# Mutating a minibinder against an AbiTii domain-containing protein

The target was an AbiTii domain-containing protein from Arhodomonas sp. KWT.

Target sequence: MACVIAEIRDEAQSGGRVAPLVQRAVLLATVLRTRHTLDWLKTELNGYAHDATLPDYRRGDGGVLIAWRPGDGWIQAPISPAMASRLSHFELRTGVEDLETQIEEQGPRGAARMEFDGDELAALQQEARLDTRLSLALPQTAIPTVLETVRQGLIAWADAMLEAGVEGEGSAFSREERTLAEPVDEDFHNLVETAAEHARAQVAASSSRRRGFFSRLFAG

Starting binder sequence: MEYFEKEIIRFLEDEEVFERLSDNEILTLIFKFLDKGKKKNGLSEDQFEKLAEKFLKIFSERRRR

The predicted pose of the binder on its target:
């Protein structure tokens, strides 16, 4: 009879889908009353509010502004290098379920694009002197970094909980186990920081063979 | 609320569910039921927590047999 925390860890280590893992972890963190863990899990699952501060693993500077050209498809927007550099910043605010769906629908050769809201789009069109559709092409590492950070965070959390003696009887936890979970919850931000560093390294290593990805994006 | 709660309990009492689905699949479905209740039926955060505790106890008891 395996405990649910160990099953989450094992499935995460085996490459299971991130969103269902987070959903189960939300249930466990809820009944364990671990507030820092629970807040992070819910936010990663549902996404960040427009005005919320994003963790570093959800933002970066490798975005490329692209414009739709009838007959040619998406092309790199004809803007100055200074404008391109300023607009290279991307932010991923949607929840891991949306991100996982997006990467699955795009396939291994697809490119993730970030859409602009109506007001932001209009401002960009005016500034760039373009009246066409605009999007931000994301680096291939952008979405995988978020998903792998959350996966590694779940693994680290599960390992820390099991090491602390929080196993449960199935999915039920004693008062003593809830007390044993408190130090793990208090340290949870450090677990996430370490997981994010680990995830970035893993994603960078697996994507190094894809240096030509952006040139293929513009060829199509 | 009572209708919504009874639906989940009926699901957890079905022996075929426990034979066909892994523990993780059952837990994911419990979450999805509760999340739907919050998004569509006005379940408060406090109600979500109380129901989660209740359903996880039922799930654990069924796994003991």
């Amino acid at each position: 009879m395996a405990c649910v925390i160990a099953e989450i860890r094992d499935e995460a280590q085996s490459g299971g889908r991130v969103a269902p893992l987070v959903q189960r972890a939300v249930l466990l963190a809820t009944v364990l009353r671990t507030r820092h863990t629970l807040d992070w899990l819910k936010t990663e699952l549902n996404g960040y509010a427009h005005d919320a501060t994003l963790p570093d693993y959800r933002r970066g500077d490798g975005g490329v502004l692209i414009a739709w050209r009838p007959g040619d498809g998406w092309i790199q927007a004809p803007i100055s290098p200074a404008m391109a550099s300023r607009l290279s910043h991307f932010e991923l605010r949607t929840g891991v379920e949306d991100l996982e769906t997006q990467i699955e629908e795009q396939g291994p050769r697809g490119a993730a694009r970030m859409e602009f809201d109506g007001d932001e789009l209009a401002a960009l069109q005016q500034e760039a002197r373009l009246d066409t559709r605009l999007s931000l092409a994301l680096p291939q590492t952008a979405i995988p970094t978020v998903l792998e950070t959350v996966r590694q965070g779940l693994i680290a959390w599960a390992d820390a909980m099991l090491e602390a003696g929080v196993e449960g009887e199935g999915s039920a936890f004693s008062r003593e186990e809830r007390t044993l979970a408190e130090p793990v919850d208090e340290d949870f931000h450090n677990l996430v920081e370490t997981a994010a560093e680990h995830a970035r390294a893993q994603v960078a290593a697996s994507s190094s063979r894809r240096r030509g990805f952006f040139s293929r994006l513009f060829a199509g | 609320m009572e209708y919504f709660e009874k639906e989940i309990i009926r699901f957890l009492e079905d022996e075929e569910v426990f034979e066909r689905l892994s523990d993780n699949e059952i837990l994911t479905l419990i979450f999805k039921f509760l999340d739907k209740g919050k998004k569509k039926n006005g379940l408060s955060e406090d109600q979500f927590e109380k129901l989660a505790e209740k359903f996880l106890k039922i799930f654990s008891e069924r796994r003991r047999r």

Nothing here was measured: all structures and outcomes are computed predictions.

## 1. F31Y and S60A

In the variant carrying F31Y and S60A, the binder's predicted hold on the target was stronger. On binder helix 3, tyrosine kept phenylalanine's packing against target Q23, V26, L27 and L45, a largely nonpolar patch suited to an aromatic ring. On helix 4, alanine gave up serine's hydrogen bonds to target loop residues E169, S171 and A172. These contacts did not explain the gain. The variant became the template, the running best on which further mutations were made.

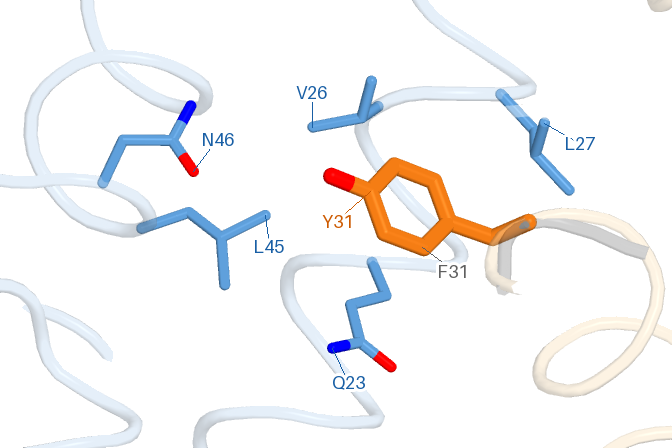
F31Y beside target Q23, V26, L27 and L45, with the old side chain gray, the new one orange and target residues blue. Dashes in these pictures mark polar contacts in a single prediction; the discussion ignores those that don't recur across predictions.

## 2. N24D and R64K

Adding N24D and R64K was predicted to make binding weaker. On helix 3, binder N24 had hydrogen-bonded to target E11 and R24. Aspartate made a salt bridge with that arginine but brought negative charge near target E7 and E11, and repulsion may have outweighed attraction. Binder K64 kept arginine's salt bridge to target E169 but lost its packing, while binder F59 gained packing on target S171. The template stood.

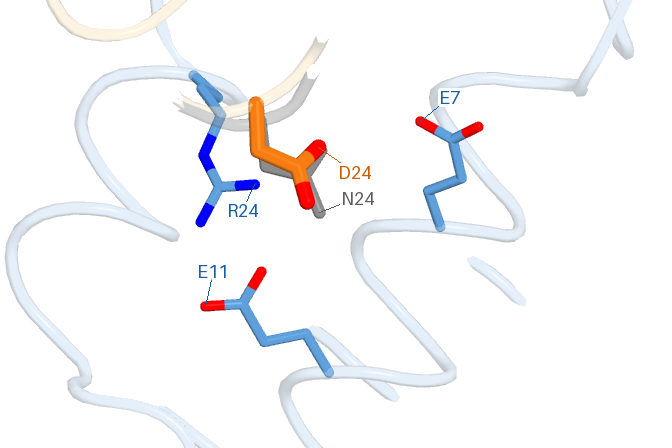
N24D with target E7, E11 and R24.

## 3. I30L and A52K

What I30L and A52K did to predicted binding was weaken it greatly. Binder I30 had rested on target L27, and binder A52 had grazed target L27, T30 and V31. The variant could not be placed reliably, leaving its contacts unknown. A long, charged lysine may have fitted poorly against that mostly nonpolar surface, though its effect was not isolated. Neither mutation was kept.

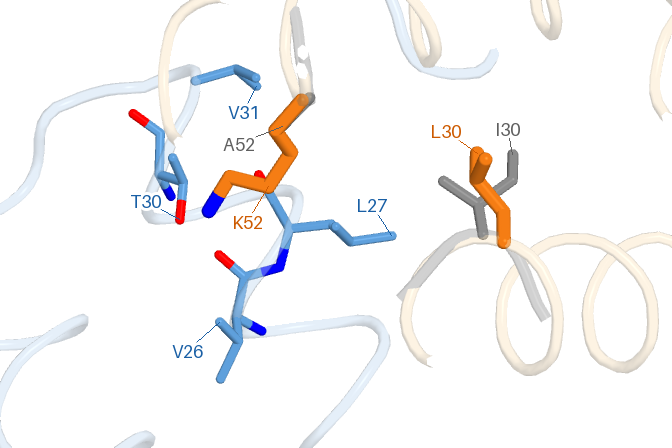
A52K and I30L laid onto the template's pose, with target V26, L27, T30 and V31.

## 4. L56T and R64H

Summed up briefly, the prediction for L56T and R64H was much worse. On helix 4, binder L56 had packed against target L27, V31 and S171. Threonine kept the backbone hydrogen bond to S171 but packed only on L27, suggesting that a shorter, more polar side chain underfilled the site. Binder H64 touched target M1 and E169 but lost the salt bridge. The template was unchanged.

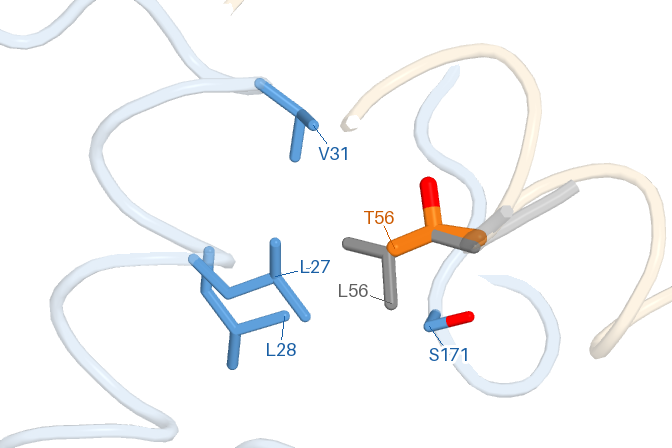
L56T with target L27, L28, V31 and S171.

## 5. K32T and R64N

K32T and R64N made predicted binding weaker. Binder K32 had only brushed target Q23, whereas binder R64 had packed and paired its charge with target E169. Neither replacement held a steady contact. Losing the salt bridge seemed the likelier cost, and both mutations were dropped.

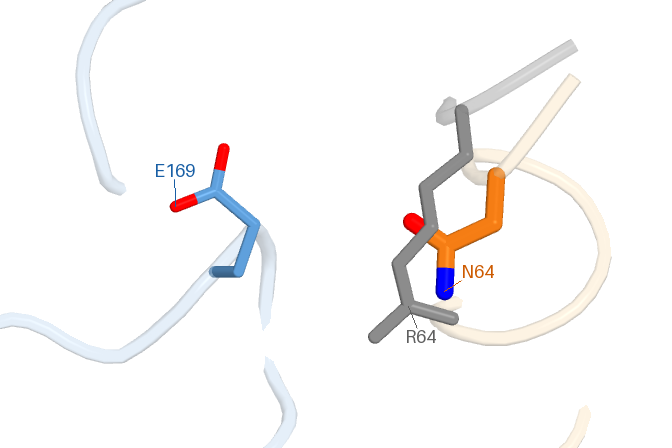
R64N with target E169.

## 6. L27E, E53Q and L56Q

With L27E, E53Q and L56Q, the binder's modelled hold was far weaker. Binder L27 had packed against target V4 and R24, and binder L56 against target L27, V31 and S171. Binder E53 had touched target V31 and formed salt bridges with R33 and R178. No trustworthy pose emerged, plausibly because polar replacements for the leucines removed hydrophobic packing just as glutamine removed a complementary charge. The template stood.

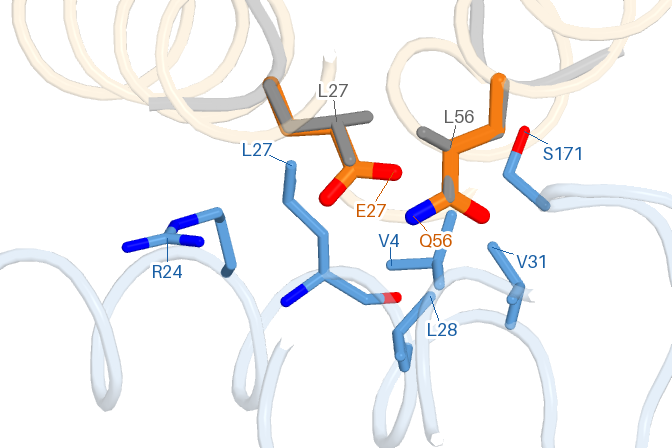
L56Q and L27E laid onto the template's pose, with target V4, R24, L27, V31 and S171.

## 7. L27M, L34Q and R63E

Adding L27M, L34Q and R63E was expected to make binding much weaker. In the template, binder L27 lay against target V4 and R24, binder L34 skimmed target L27, and binder R63 packed against target M1. The variant's placement was too uncertain to show which change did the damage, and it was set aside.

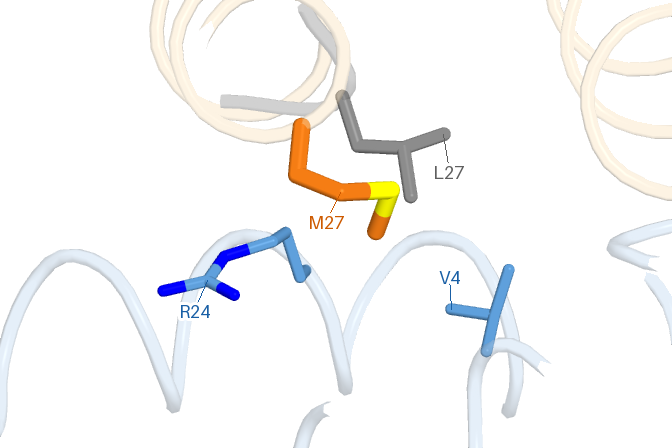
L27M laid onto the template's pose, with target V4 and R24.

## 8. E49Y and L56R

The computed effect of E49Y and L56R was to weaken binding sharply. Binder E49 had packed against target T30 and formed a salt bridge with R33, which tyrosine could not replace. Arginine put bulk and charge where binder L56 had met the nonpolar target L27 and V31. Either could have hurt, but there was no dependable pose to inspect. Both were discarded.

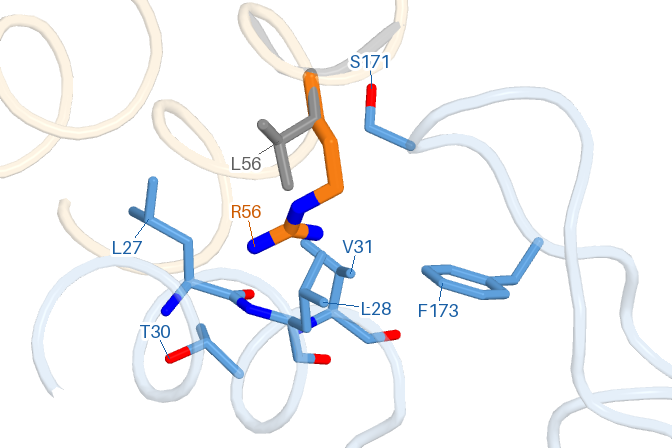
L56R laid onto the template's pose, with target L27, L28, V31 and S171.

## 9. K32T and E53M

In a word, the prediction for K32T and E53M was worse. Binder T32 again lost the faint contact with target Q23. The binder adopted a different pose, in which its M53 packed against target V4, G168, S171 and F173 instead of glutamate's partners V31, R33 and R178. The shift warned against reading new packing as improvement. The template was retained.

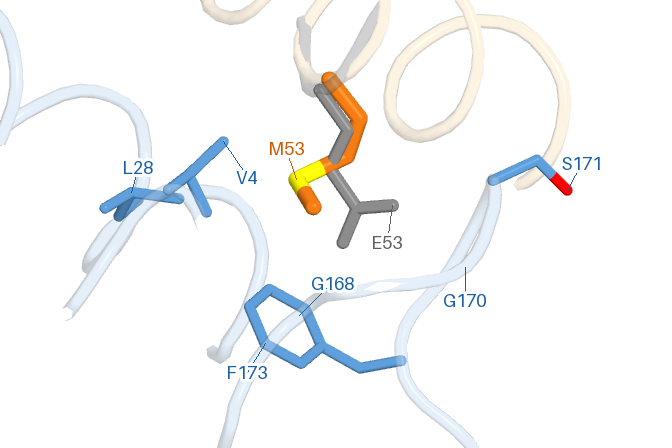
E53M with the old binder laid onto the new pose, beside target V4, G168, S171 and F173.

## 10. E53K and R64Q

E53K and R64Q made modelled binding weaker. Binder K53 still packed against target V31, but its positive charge now sat near target R33 and R178, probably turning attraction into repulsion. Binder Q64 also lost the salt bridge to target E169 and scarcely reached it, so the charge reversal could not take all the blame. Neither was kept.

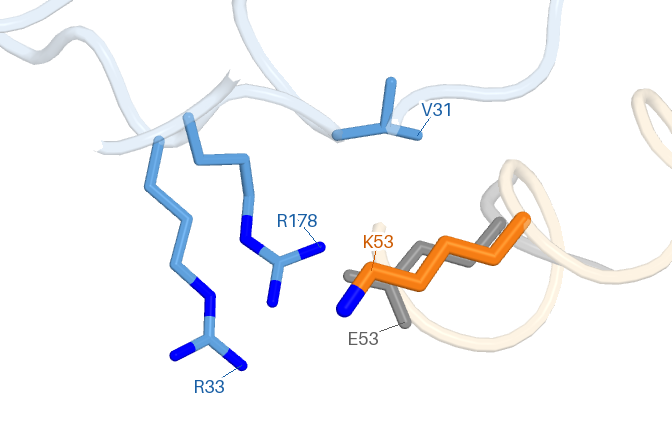
E53K with target V31, R33 and R178.

## 11. N24G and E49Q

In the N24G and E49Q variant, the binder's predicted grip was stronger. Binder G24 gave up asparagine's hydrogen bonds to target E11 and R24 and only grazed the arginine. Binder Q49 traded the salt bridge with target R33 for packing against it, stayed on target T30 and added a hydrogen bond to that residue's backbone. This fit may have helped, but neither mutation was tested alone. The variant became the new template.

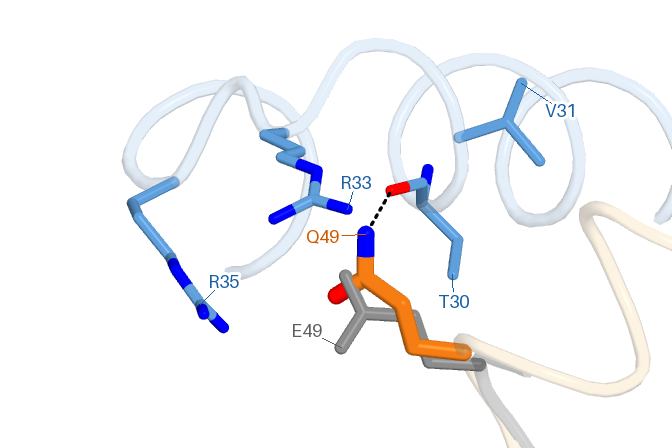
E49Q with target T30, V31, R33 and R35.

## 12. S44T and E53D

Adding S44T and E53D was predicted to leave binding about the same. Binder position 44, in a loop, made no lasting target contact with either side chain. The shorter binder D53 lost packing on target V31 but kept the salt bridge with R33, suggesting that charge mattered more than reach here. The template stayed as it was.

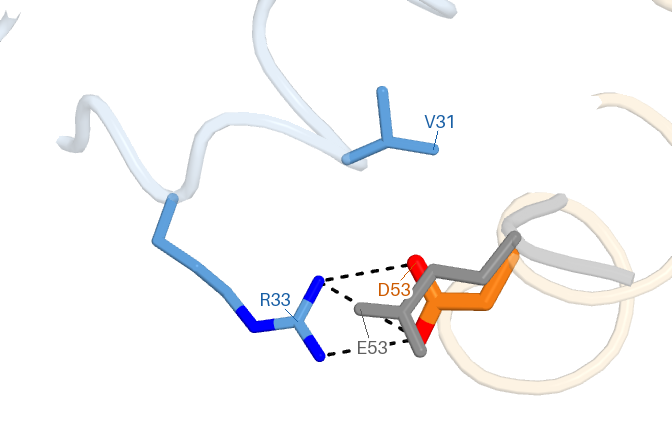
E53D with target V31 and R33.

## 13. G24D and F59D

What G24D and F59D did to computed binding was weaken it severely. Binder G24 and F59 had only lightly touched target R24 and S171, respectively, and the variant had no reliable pose. Aspartate at binder position 24 may again have been repelled by target E7 and E11, while losing the phenylalanine might have disturbed the binder's own packing. Both mutations were dropped.

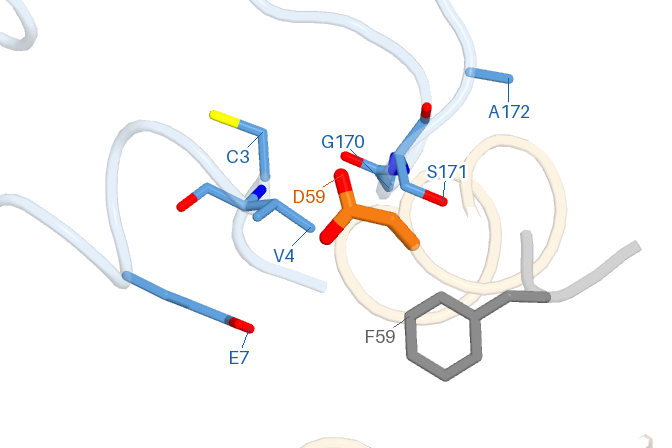
F59D laid onto the template's pose, with target V4, E7 and S171.

## 14. Y31M and A52M

Put briefly, the forecast for Y31M and A52M was far worse. The ring of binder Y31 had covered target Q23, V26, L27 and L45, and binder A52 had just reached target L27, T30 and V31. The new contacts could not be established. Flexible methionine may have been a poor substitute for a flat ring, and at position 52 it may, like lysine, have been too large. The template stood.

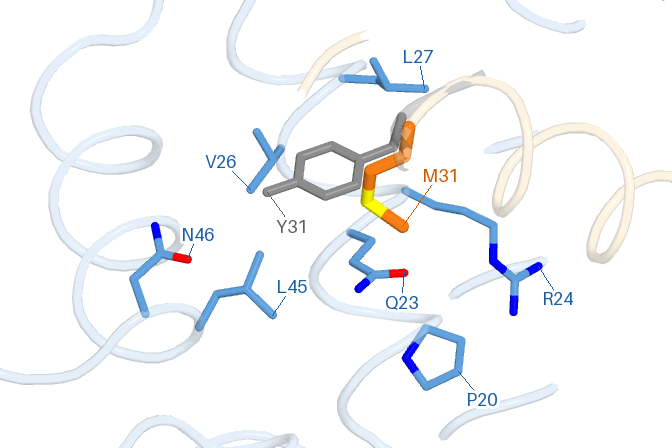
Y31M laid onto the template's pose, with target Q23, V26, L27 and L45.

## 15. I30W and A60K

I30W and A60K made predicted binding far weaker. Binder W30 lost isoleucine's contact with target L27. Binder K60 packed against target A172, where alanine had only skimmed the loop, but binder L56 lost both its packing and its backbone hydrogen bond with target S171. The bulkier side chains may have kept the helices from seating closely. Neither was carried forward.

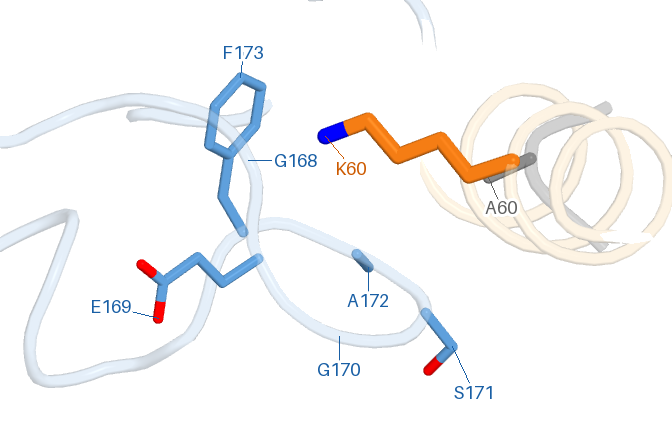
A60K beside target residues G168 to F173.

## 16. D23T, L27M and N41L

With D23T, L27M and N41L, the binder's predicted hold was stronger. Binder D23 had placed negative charge near target E7, whereas threonine packed against that residue, plausibly relieving repulsion. Binder M27 kept leucine's contacts with target V4 and R24 and exchanged target L27 for L28. Binder position 41 had no steady target contact before or after.

Elsewhere, binder A60 gained packing and a backbone hydrogen bond with target S171, and binder R63 hydrogen-bonded to the backbone of target A2, although binder Q49 lost its hydrogen bond to target T30. L27M had also appeared in the much poorer variant 7, a reminder that a group's outcome cannot be assigned to each member. All three mutations were kept.

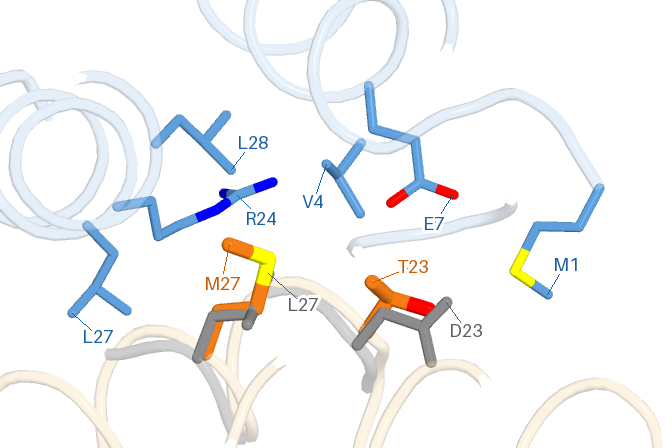
L27M and D23T with target V4, E7, R24, L27 and L28.

## The final design and what the predictions favored

Variant 16 was the best overall, with predicted binding far better than the starting binder's. It carried D23T, N24G, L27M, Y31 from F31Y, N41L, E49Q and S60A, and its interface was modelled with confidence.

Final binder sequence: MEYFEKEIIRFLEDEEVFERLSTGEIMTLIYKFLDKGKKKLGLSEDQFQKLAEKFLKIFAERRRR

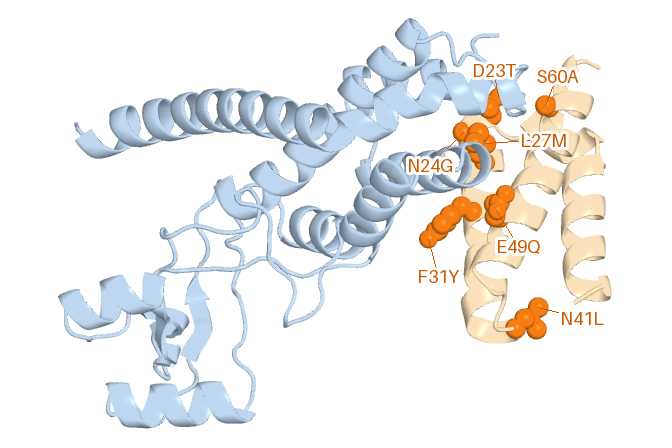
The whole final complex, with the target pale blue, the binder pale orange and side chains that differ from the start as orange spheres.

Because mutations always came in groups, preferences at single positions remained inferences. The predictions favored a hydrophobic core on binder helices 3 and 4, centred on target L27: isoleucine at binder position 30, an aromatic ring at 31 and leucine at 56, with methionine or leucine at 27 reaching target V4 and R24. Small residues suited binder positions 52 and 60, the latter lying against the target's S171 loop.

Around that core, they favored an acidic residue at binder position 53 facing target R33, glutamine at 49 against target T30, and uncharged residues at 23 and 24 near target E7 and E11. Binder E45 and R63 formed salt bridges with target K42 and E7, respectively. Every variant that replaced binder R64 fared worse, although that residue was not among the final contacts.

The changes to avoid, by these predictions, were polar or charged residues at binder position 56, loss of the ring at 31, extra bulk at 30, 52 or 60, loss of the negative charge at 53, and acidic side chains beside the target's E7 and E11.